# A minibinder interface on an Actinomycetes short subunit dehydrogenase

The starting design was a 71-residue minibinder that laid a helix and a small β-sheet against a short subunit dehydrogenase from Actinomycetes.

Target sequence, possibly a single domain: MTGANRGLGRHFARRLLERNFWGTLAVVRAFAPVLSANGGGAILNVLSAQSWHAYPGTNGYHASKAAHWALTKGVRLELAEQGTLVTGLHLGAVDTDFSAGYDGPKSDPGVTVRAGLDGIEAGEVEVIADAWRAHVKQALAGHPTRLSDEIRAGFV

Starting binder sequence: MPITAEEAEAIFARLRAEGVLSDDGVDEFSTNEEYVAFRWTVGPDYTVPYAVRRLGDRQIVIIFDDDARLN

This is the structural model for those sequences.
């Protein structure tokens, strides 16, 4: 998010959670038995740096992505016994590189997913697409306001 | 090798027959060399875009976050 969209009222937060948490869970529940029957497979969850931090005005979106990441971690544990790898792919500031309404330069959906597929081949459970995402993840272990100045300065 | 639309339809036919997917919930919306992408309508007001692909003998489900358009 570049600040053009705002984390809005309770309606948006509920709808985002319905999509990013409950919807994801529904897809996982639908495919987990299929993957198990085929000897185990993989699930690639496309995530965001906003799983880990919020921008001003994006509280609902941030909460939904944090829930999405929490679900990814839980599902990873639950599906390990069937042999299904669950990999989180953390992409850049635009949260869906697949949307036609994305207001910046669009990445080819195949290109953006390639890093996640390479990670699955390598057996990785987390793929972090760039240095900013890695920096945000690392900051979780530090002081809770560590990123505040960088976010206000426009780092995304 | 990408999963073909035909292979994806076979998976969905089985999932529909097993009652896992609703008949109203899936639209194919793109295909490229990496995957066949779908949307699954989970409730009256939201969809979850996902794709199914094969990597060697392993099937992979990709769950996208396609909400850059929140309004």
């Amino acid at each position: 998010m570049t600040g053009a969209n705002r984390g809005l009222g309770r309606h948006f937060a509920r709808r985002l959670l319905e999509r990013n948490f409950w919807g994801t869970l529904a897809v996982v529940r639908a495919f987990a038995p299929v993957l198990s029957a085929n000897g185990g497979g993989a699930i690639l969850n496309v995530l965001s740096a906003q799983s880990w931090h919020a921008y001003p005005g994006t509280n609902g979106y941030h909460a939904s992505k944090a829930a999405h990441w929490a679900l990814t971690k839980g599902v990873r544990l639950e599906l390990a016994e069937q042999g299904t790898l669950v990999t989180g792919l953390h992409l850049g500031a635009v949260d869906t590189d697949f949307s036609a309404g994305y207001d910046g330069p669009k990445s080819d959906p195949g290109v953006t997913v390639r890093a996640g597929l390479d990670g699955i081949e390598a057996g990785e459970v987390e793929v972090i697409a760039d240095a900013w995402r890695a920096h945000v993840k690392q900051a979780l272990a530090g002081h809770p306001t560590r990123l505040s100045d960088e976010i206000r300065a426009g780092f995304v | 090798m990408p999963i073909t639309a035909e292979e994806a339809e076979a998976i969905f036919a089985r999932l529909r027959a097993e009652g896992v997917l609703s008949d109203d919930g899936v639209d194919e919306f793109s295909t490229n060399e990496e995957y066949v992408a779908f949307r699954w309508t989970v409730g009256p007001d939201y969809t979850v875009p996902y794709a199914v692909r094969r990597l060697g003998d392993r099937q992979i489900v990709i769950i996208f976050d396609d909400d850059a358009r929140l309004n």

Strand 4 of the binder paired with a target strand, with binder Q59, V61 and I63 forming backbone hydrogen bonds to target A42, L44 and V46. Binder I11, L15, W40, V48, Y50 and V52 covered a target helix around V27 and F31. At the margins, binder E34, D65 and D66 formed salt bridges with target R114, K65 and R19, respectively.

All structures and binding changes were computed, and none was confirmed by measurement. Each candidate was made from the best design up to that point, termed the parent.

## Helix 1 and the margins of the interface

The first candidate combined D to G at position 23, Y to A at position 35 and D to E at position 66, and its binding was expected to stay level with the parent's. Position 23 had no stable target contact in either form, and binder E66 preserved the salt bridge to target R19. The binder moved, losing the contact of its Y35 with target V113 and the bridge from its E34 to target R114. The contacts did not explain why these losses were tolerated. The parent was kept, as after every tie.

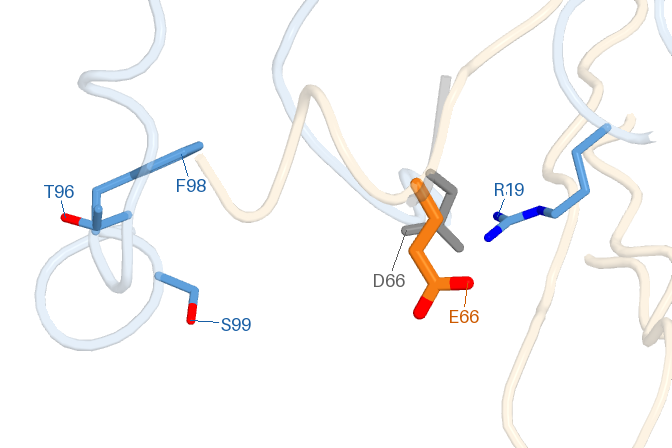
D to E at position 66 near target R19, T96, F98 and S99, with the old side chain gray, the new one orange and target residues blue. Dashes in these pictures mark polar contacts in a single prediction; the description keeps to bonds found in a majority of the models.

Mutation of L to Q at position 15 was predicted to be neutral for binding. This helix 1 residue traded contact with target F31 for contact with the adjacent A30, suggesting that glutamine's methylene groups could partly stand in for leucine.

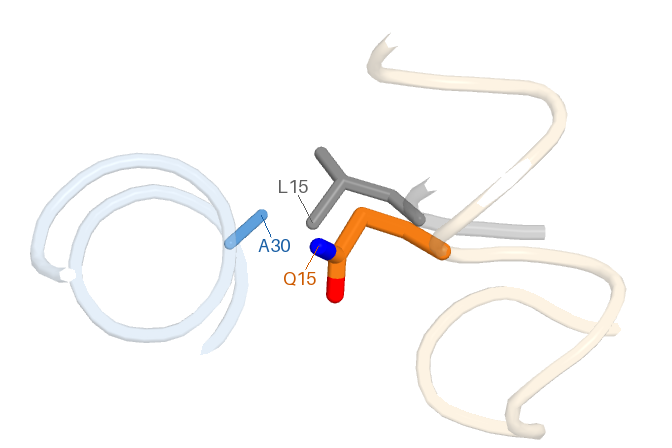
L to Q at position 15 beside target A30, with the parent superimposed on the new pose.

The mutant with F to W at position 12 was modelled as binding just as the parent did. Although the binder repositioned, neither aromatic side chain at this helix 1 site engaged the target consistently, so the larger ring apparently had nothing to add.

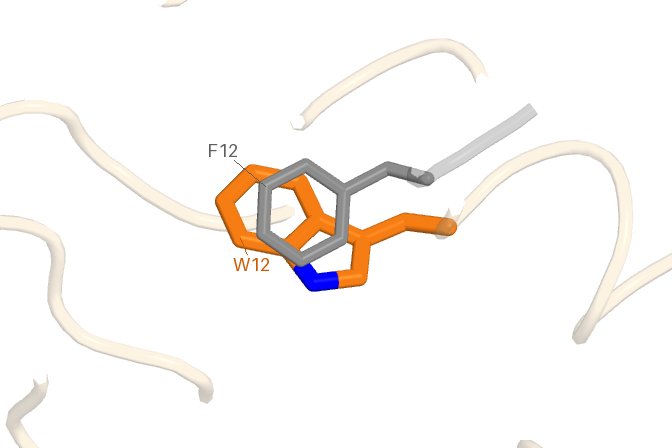
F to W at position 12, with the parent superimposed on the new pose and no target residue close enough to draw.

With V to A at position 48, in strand 3, binding was expected to remain unchanged. Valine had rested on target G23 and V27, whereas alanine met target R19 in an altered pose. Binder I60 lost target L117, while hydrogen bonds appeared from the backbone of binder M1 to target N38 and from binder D65 to the backbone of target S48. These changes may have offset one another.

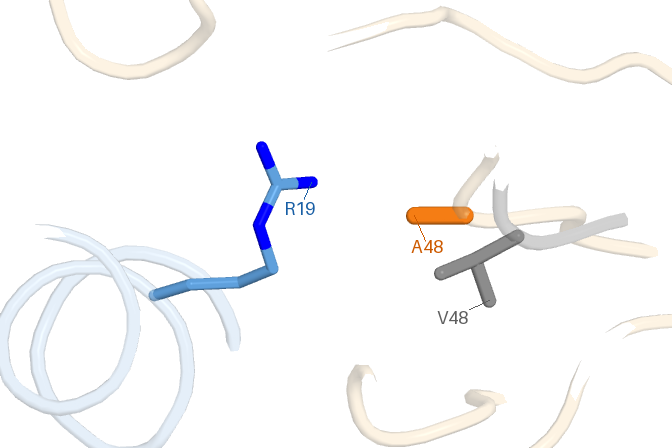
V to A at position 48 beside target R19, with the parent superimposed on the new pose.

Changing A to P at position 68 was predicted to neither help nor hinder binding. Alanine had only grazed target T96 and S99, and proline only grazed target F98. Binder V48 gained contact with target R19, but restricting the backbone of this C-terminal loop brought no evident advantage.

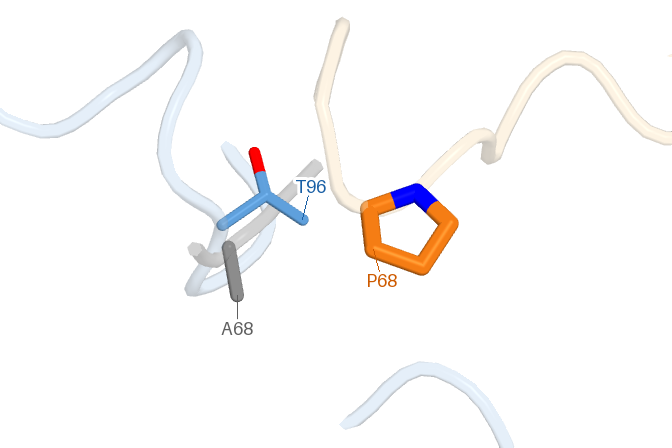
A to P at position 68 beside target T96.

## Strand 1 and the adjoining sheet

Once N to Y at position 32, T to W at position 47 and V to H at position 48 were introduced, binding was expected to decrease. In the parent, binder N32 in strand 1 had no persistent target contact, T47 brushed target R19, and V48 lay against target G23 and V27. The candidate could not be placed reliably on the target and was discarded. A larger, polar histidine might fit poorly on that nonpolar patch, but no single mutation could be blamed.

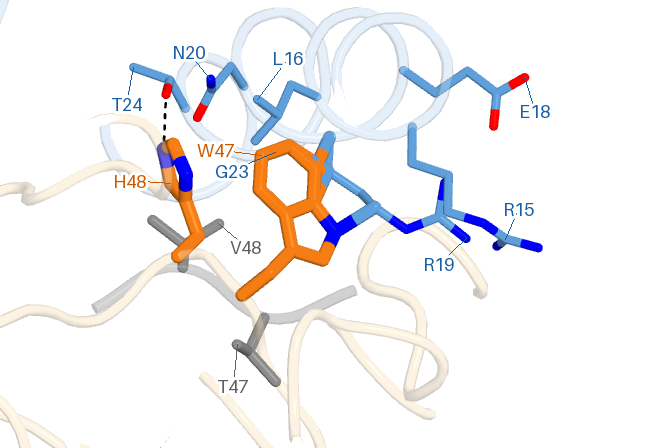
V to H at position 48 and T to W at position 47, near target E18, R19, N20, G23 and T24.

On its own, N to V at position 32 was predicted to be detrimental to binding. Again no dependable binding mode emerged, and the parent was retained. Because the asparagine had no stable partner on the target, contacts did not explain the loss. It may instead have supported the binder's own local conformation.

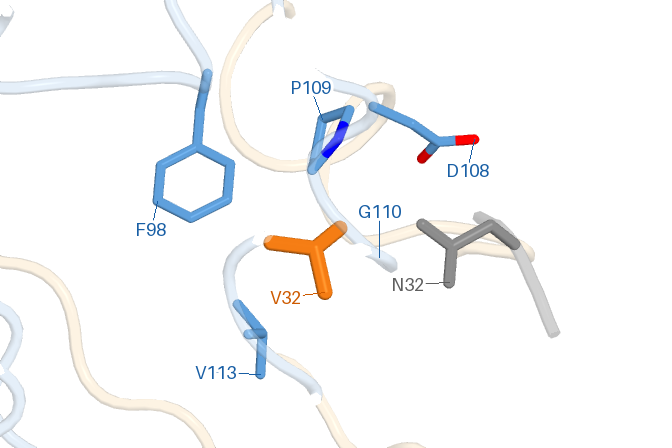
N to V at position 32, superimposed on the parent's pose near target F98, D108, P109, G110 and V113.

The mutant carrying N to Y at position 32, R to Y at position 39 and D to N at position 45 was modelled as binding less avidly than the parent. Binder N32 and R39, the latter in strand 2, had made no lasting target contact, and loop residue D45 had only skimmed target R15. This candidate's placement was also uncertain, and it was dropped. Replacement of N32 was common to all the poorly placed candidates and was a plausible cause, although the other mutations may have contributed.

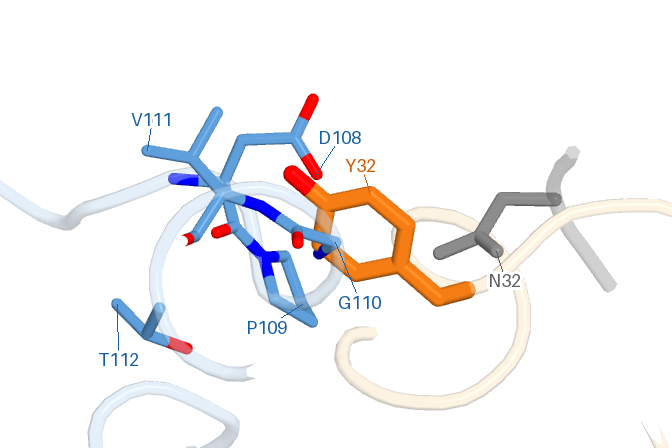
N to Y at position 32, superimposed on the parent's pose near target D108 through T112.

## The sheet face and the C-terminal loop

With I to V at position 60, binding was expected to increase relative to the parent. In strand 4, isoleucine had touched target A42, L117 and I120, whereas valine kept only A42. The binder resettled, and its L55 reached target L117. Removing a methyl group may have let the sheet seat more comfortably while retaining a β-branched residue suited to a strand. This candidate became the parent.

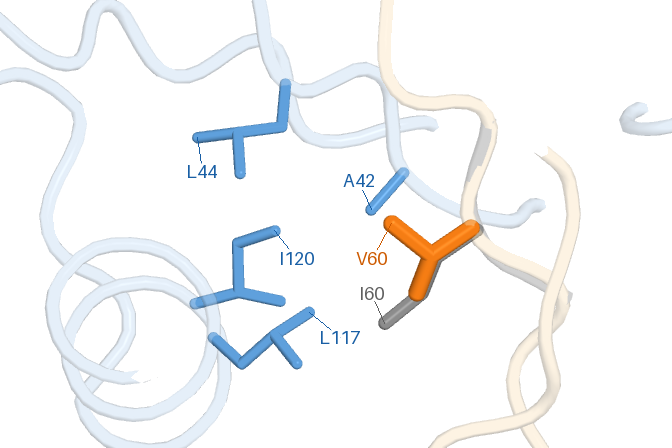
I to V at position 60 among target A42, L44, L117 and I120.

Together, W to Y at position 40, L to R at position 55 and F to L at position 64 were predicted to impair binding. Binder Y40 kept target V27 but lost A26, and binder L64 kept target V46 but exchanged V113 for P109. Binder R55 formed salt bridges with target D118 and E121 while giving up I120. In the adjusted pose, binder R14 hydrogen-bonded to the backbone of target A30, and binder V60 met target L117. The new charge pairs perhaps failed to repay the lost nonpolar packing, and the mutations were not kept.

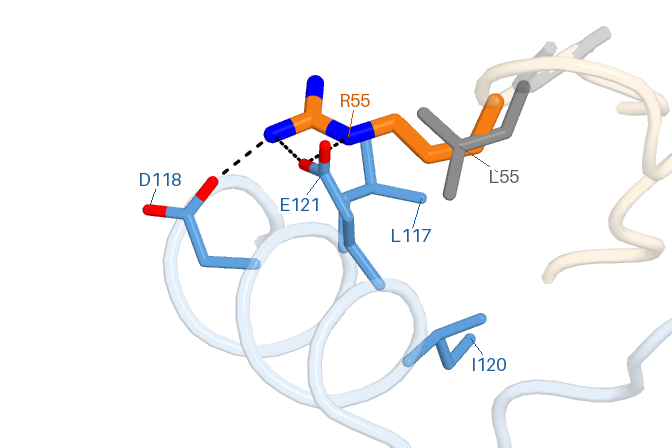
L to R at position 55 beside target L117, D118, I120 and E121.

The mutant with V to L at position 42 and Y to F at positions 46 and 50 was modelled as binding more avidly than the parent. In strand 2, binder L42 reached target A26, where valine had lacked a stable contact. In strand 3, residue 46 left target R19 for E18, W22 and G23, while residue 50 stayed on target V27 and F31. As the binder moved, its E34 gained target G110 and its F64 loosened from target V113. Broader nonpolar coverage of the target helix was a likely explanation, although no mutation was tested alone. All three were carried forward.

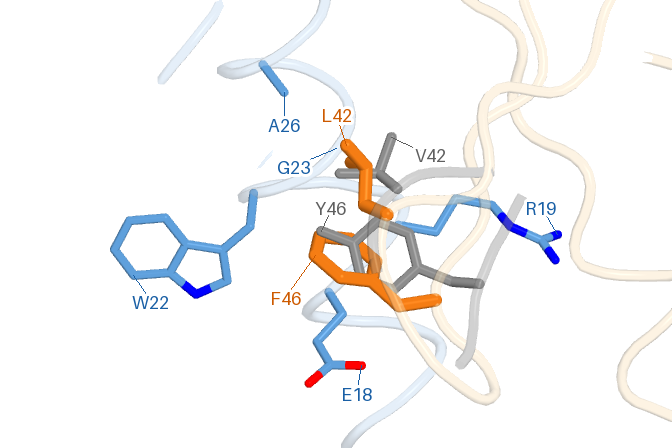
Y to F at position 46 and V to L at position 42, with target E18, R19, W22, G23 and A26.

After F to L at position 64, D to N at position 65 and L to M at position 70, binding was expected to fall. Binder D65 had contacted target V46, hydrogen-bonded to target Y61 and paired with the charge of target K65, whereas neutral N65 offered only a hydrogen bond to target N20. Binder L64 lost phenylalanine's faint contacts, and residue 70 left target L16 for a glancing contact with Y61. Binder E34, Y35 and D45 also lost packing as the complex rearranged. The missing salt bridge may have mattered, but its effect was not isolated. The parent was retained.

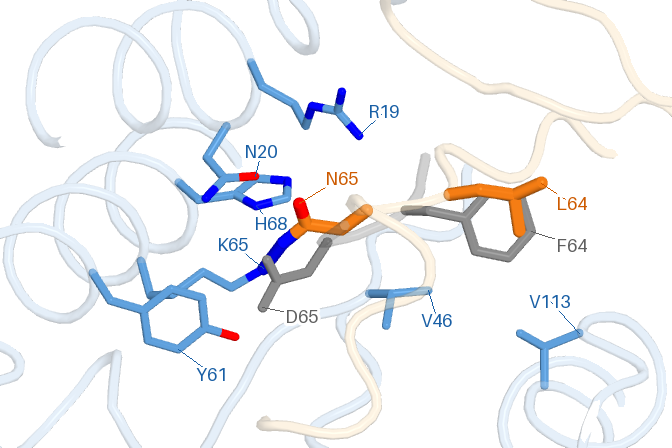
D to N at position 65 and F to L at position 64, near target N20, V46, Y61, K65 and V113.

Mutation of V to L at position 52 was predicted to benefit binding. Both side chains reached from strand 3 to target F31, and the longer leucine may have fitted the ring better. Elsewhere, binder E34, Y35 and Q59 gained packing against target L117, P109 and N38, respectively, while binder D45 and V48 lost it against target R15 and V27. Binder R53 was also no longer close to the like charge of target R114, so the benefit may have been partly indirect. This candidate became the parent.

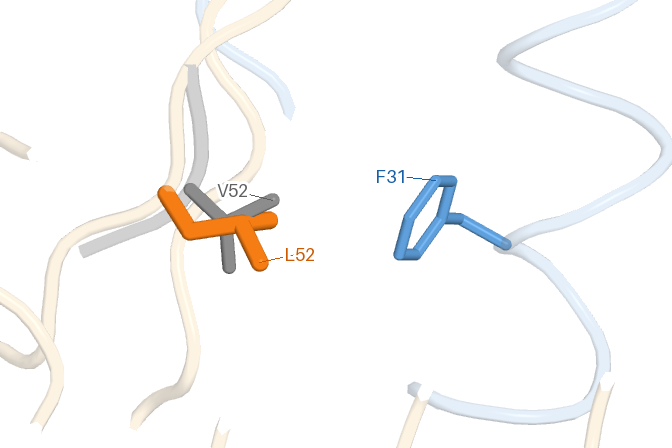
V to L at position 52 beside target F31.

## Positions around the target helix

With L to V at position 21, binding was expected to match the parent's. Neither side chain at this loop position held a contact with the target. A new hydrogen bond from the backbone of binder D57 to target N38 made no apparent difference.

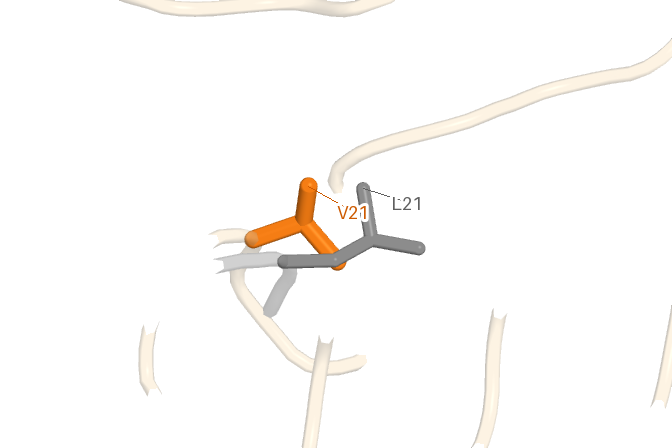
L to V at position 21, with no target residue close enough to draw.

Changing Q to L at position 59 was predicted to be neutral for binding. The side chain switched from target N38 to L35, while the backbone remained paired with target A42. This strand 4 position therefore seemed to contribute mainly through its backbone.

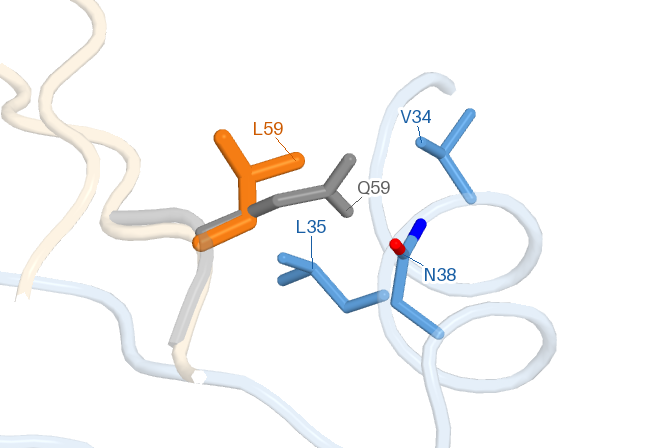
Q to L at position 59 near target V34, L35 and N38.

The mutant combining L to V at position 15, E to Y at position 34 and F to R at position 46 was modelled as binding less tightly than the parent. Binder V15 kept target F31 and V34 and added A30. Binder Y34 lay against target G110, V111 and R114, but lost the R114 salt bridge and the L117 contact. Binder R46 retained phenylalanine's partners and added a salt bridge to target E18. Elsewhere in the binder, D45 and V48 gained packing while I11 and Q59 lost some. The new charge pair apparently did not compensate for the combined losses, and the candidate was set aside.

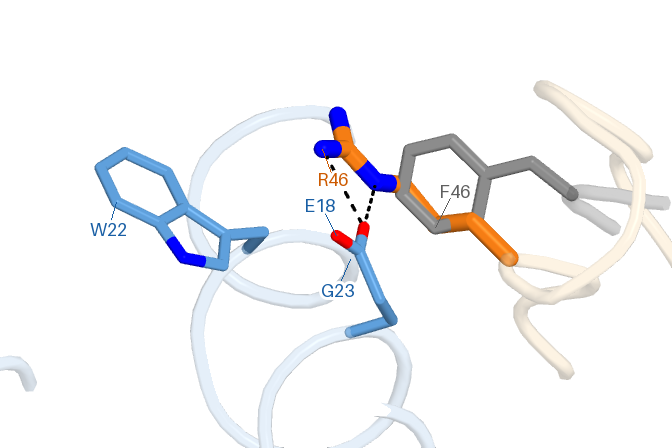
F to R at position 46 beside target E18, W22 and G23.

Following V to I at position 20, binding was expected to stay level with the parent's. This loop residue rested on target A30 in both forms, and the extra methyl group found no new partner.

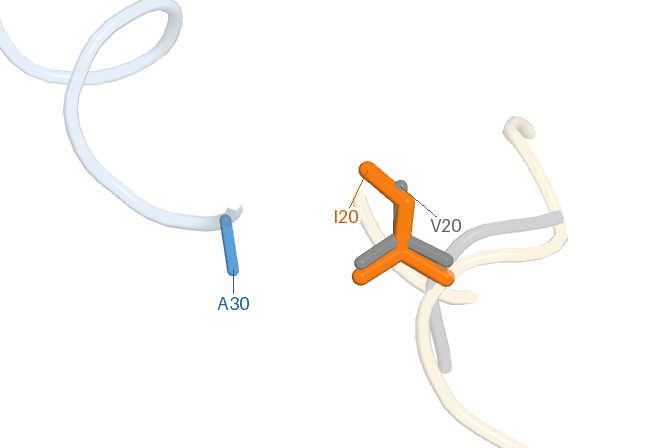
V to I at position 20 beside target A30.

Applied together, L to I at position 15, P to E at position 49 and I to T at position 63 were predicted to weaken binding. Binder I15 added contact with target A30, and binder E49, in strand 3, formed a new salt bridge with target R19. Binder T63 kept the strand pairing and the contacts with target T24 and V27, but exchanged packing against target I43 for hydrogen bonds to N45 and H68. Binder V48 regained target V27, while binder E34 and Q59 lost target L117 and N38. Burying a hydroxyl or removing proline's backbone constraint could each have been costly, and the effects were not separable. The parent was kept.

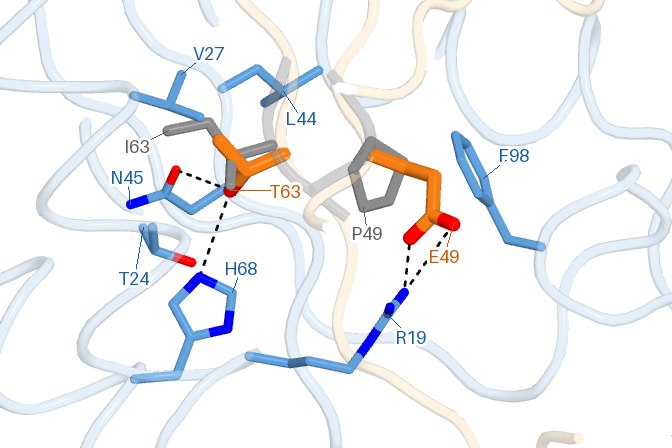
I to T at position 63 and P to E at position 49, near target R19, T24, V27, N45 and H68.

## The interface as a whole

The best design carried V to L at positions 42 and 52, Y to F at positions 46 and 50, and I to V at position 60. It was predicted to bind far better than the starting design, and its interface was modelled with confidence.

Final binder sequence: MPITAEEAEAIFARLRAEGVLSDDGVDEFSTNEEYVAFRWTLGPDFTVPFALRRLGDRQVVIIFDDDARLN

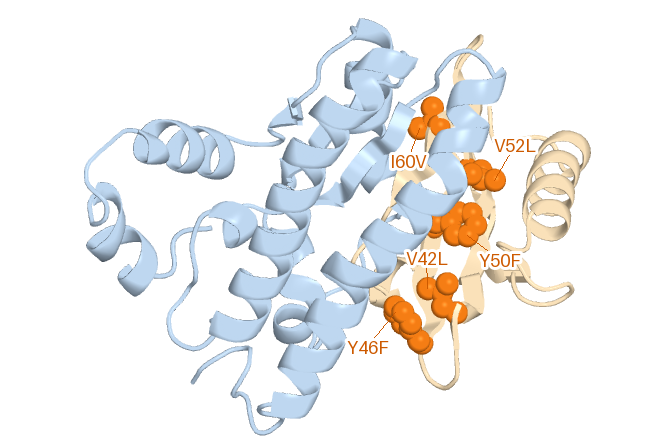
The final complex, with the target pale blue, the binder pale orange and side chains that differ from the start shown as orange spheres.

The predictions favored a binder that paired positions 59, 61 and 63 with the target strand from A42 to V46 and covered the neighboring helix with nonpolar side chains. Binder F46 lay by target W22 and G23, W40 and L42 by target A26, and F50 and L52 on target F31. Single mutations supported leucine over valine at position 52 and valine over isoleucine at position 60, so fit appeared to matter more than size. The favored design also retained nonpolar L55 and I63, with acidic residues at positions 34 and 65 facing target R114 and K65. Evidence for these came only from combined mutations, and one candidate lost the R114 bridge without a predicted penalty.

Binder positions 12, 15, 20, 21, 48, 59 and 68 each tolerated the single mutation tried, without gain. The predictions argued against replacing binder N32, despite its lack of stable target contacts. They also disfavored the combinations that put charged or polar residues at nonpolar positions 46, 55 or 63, even when these formed new salt bridges or hydrogen bonds.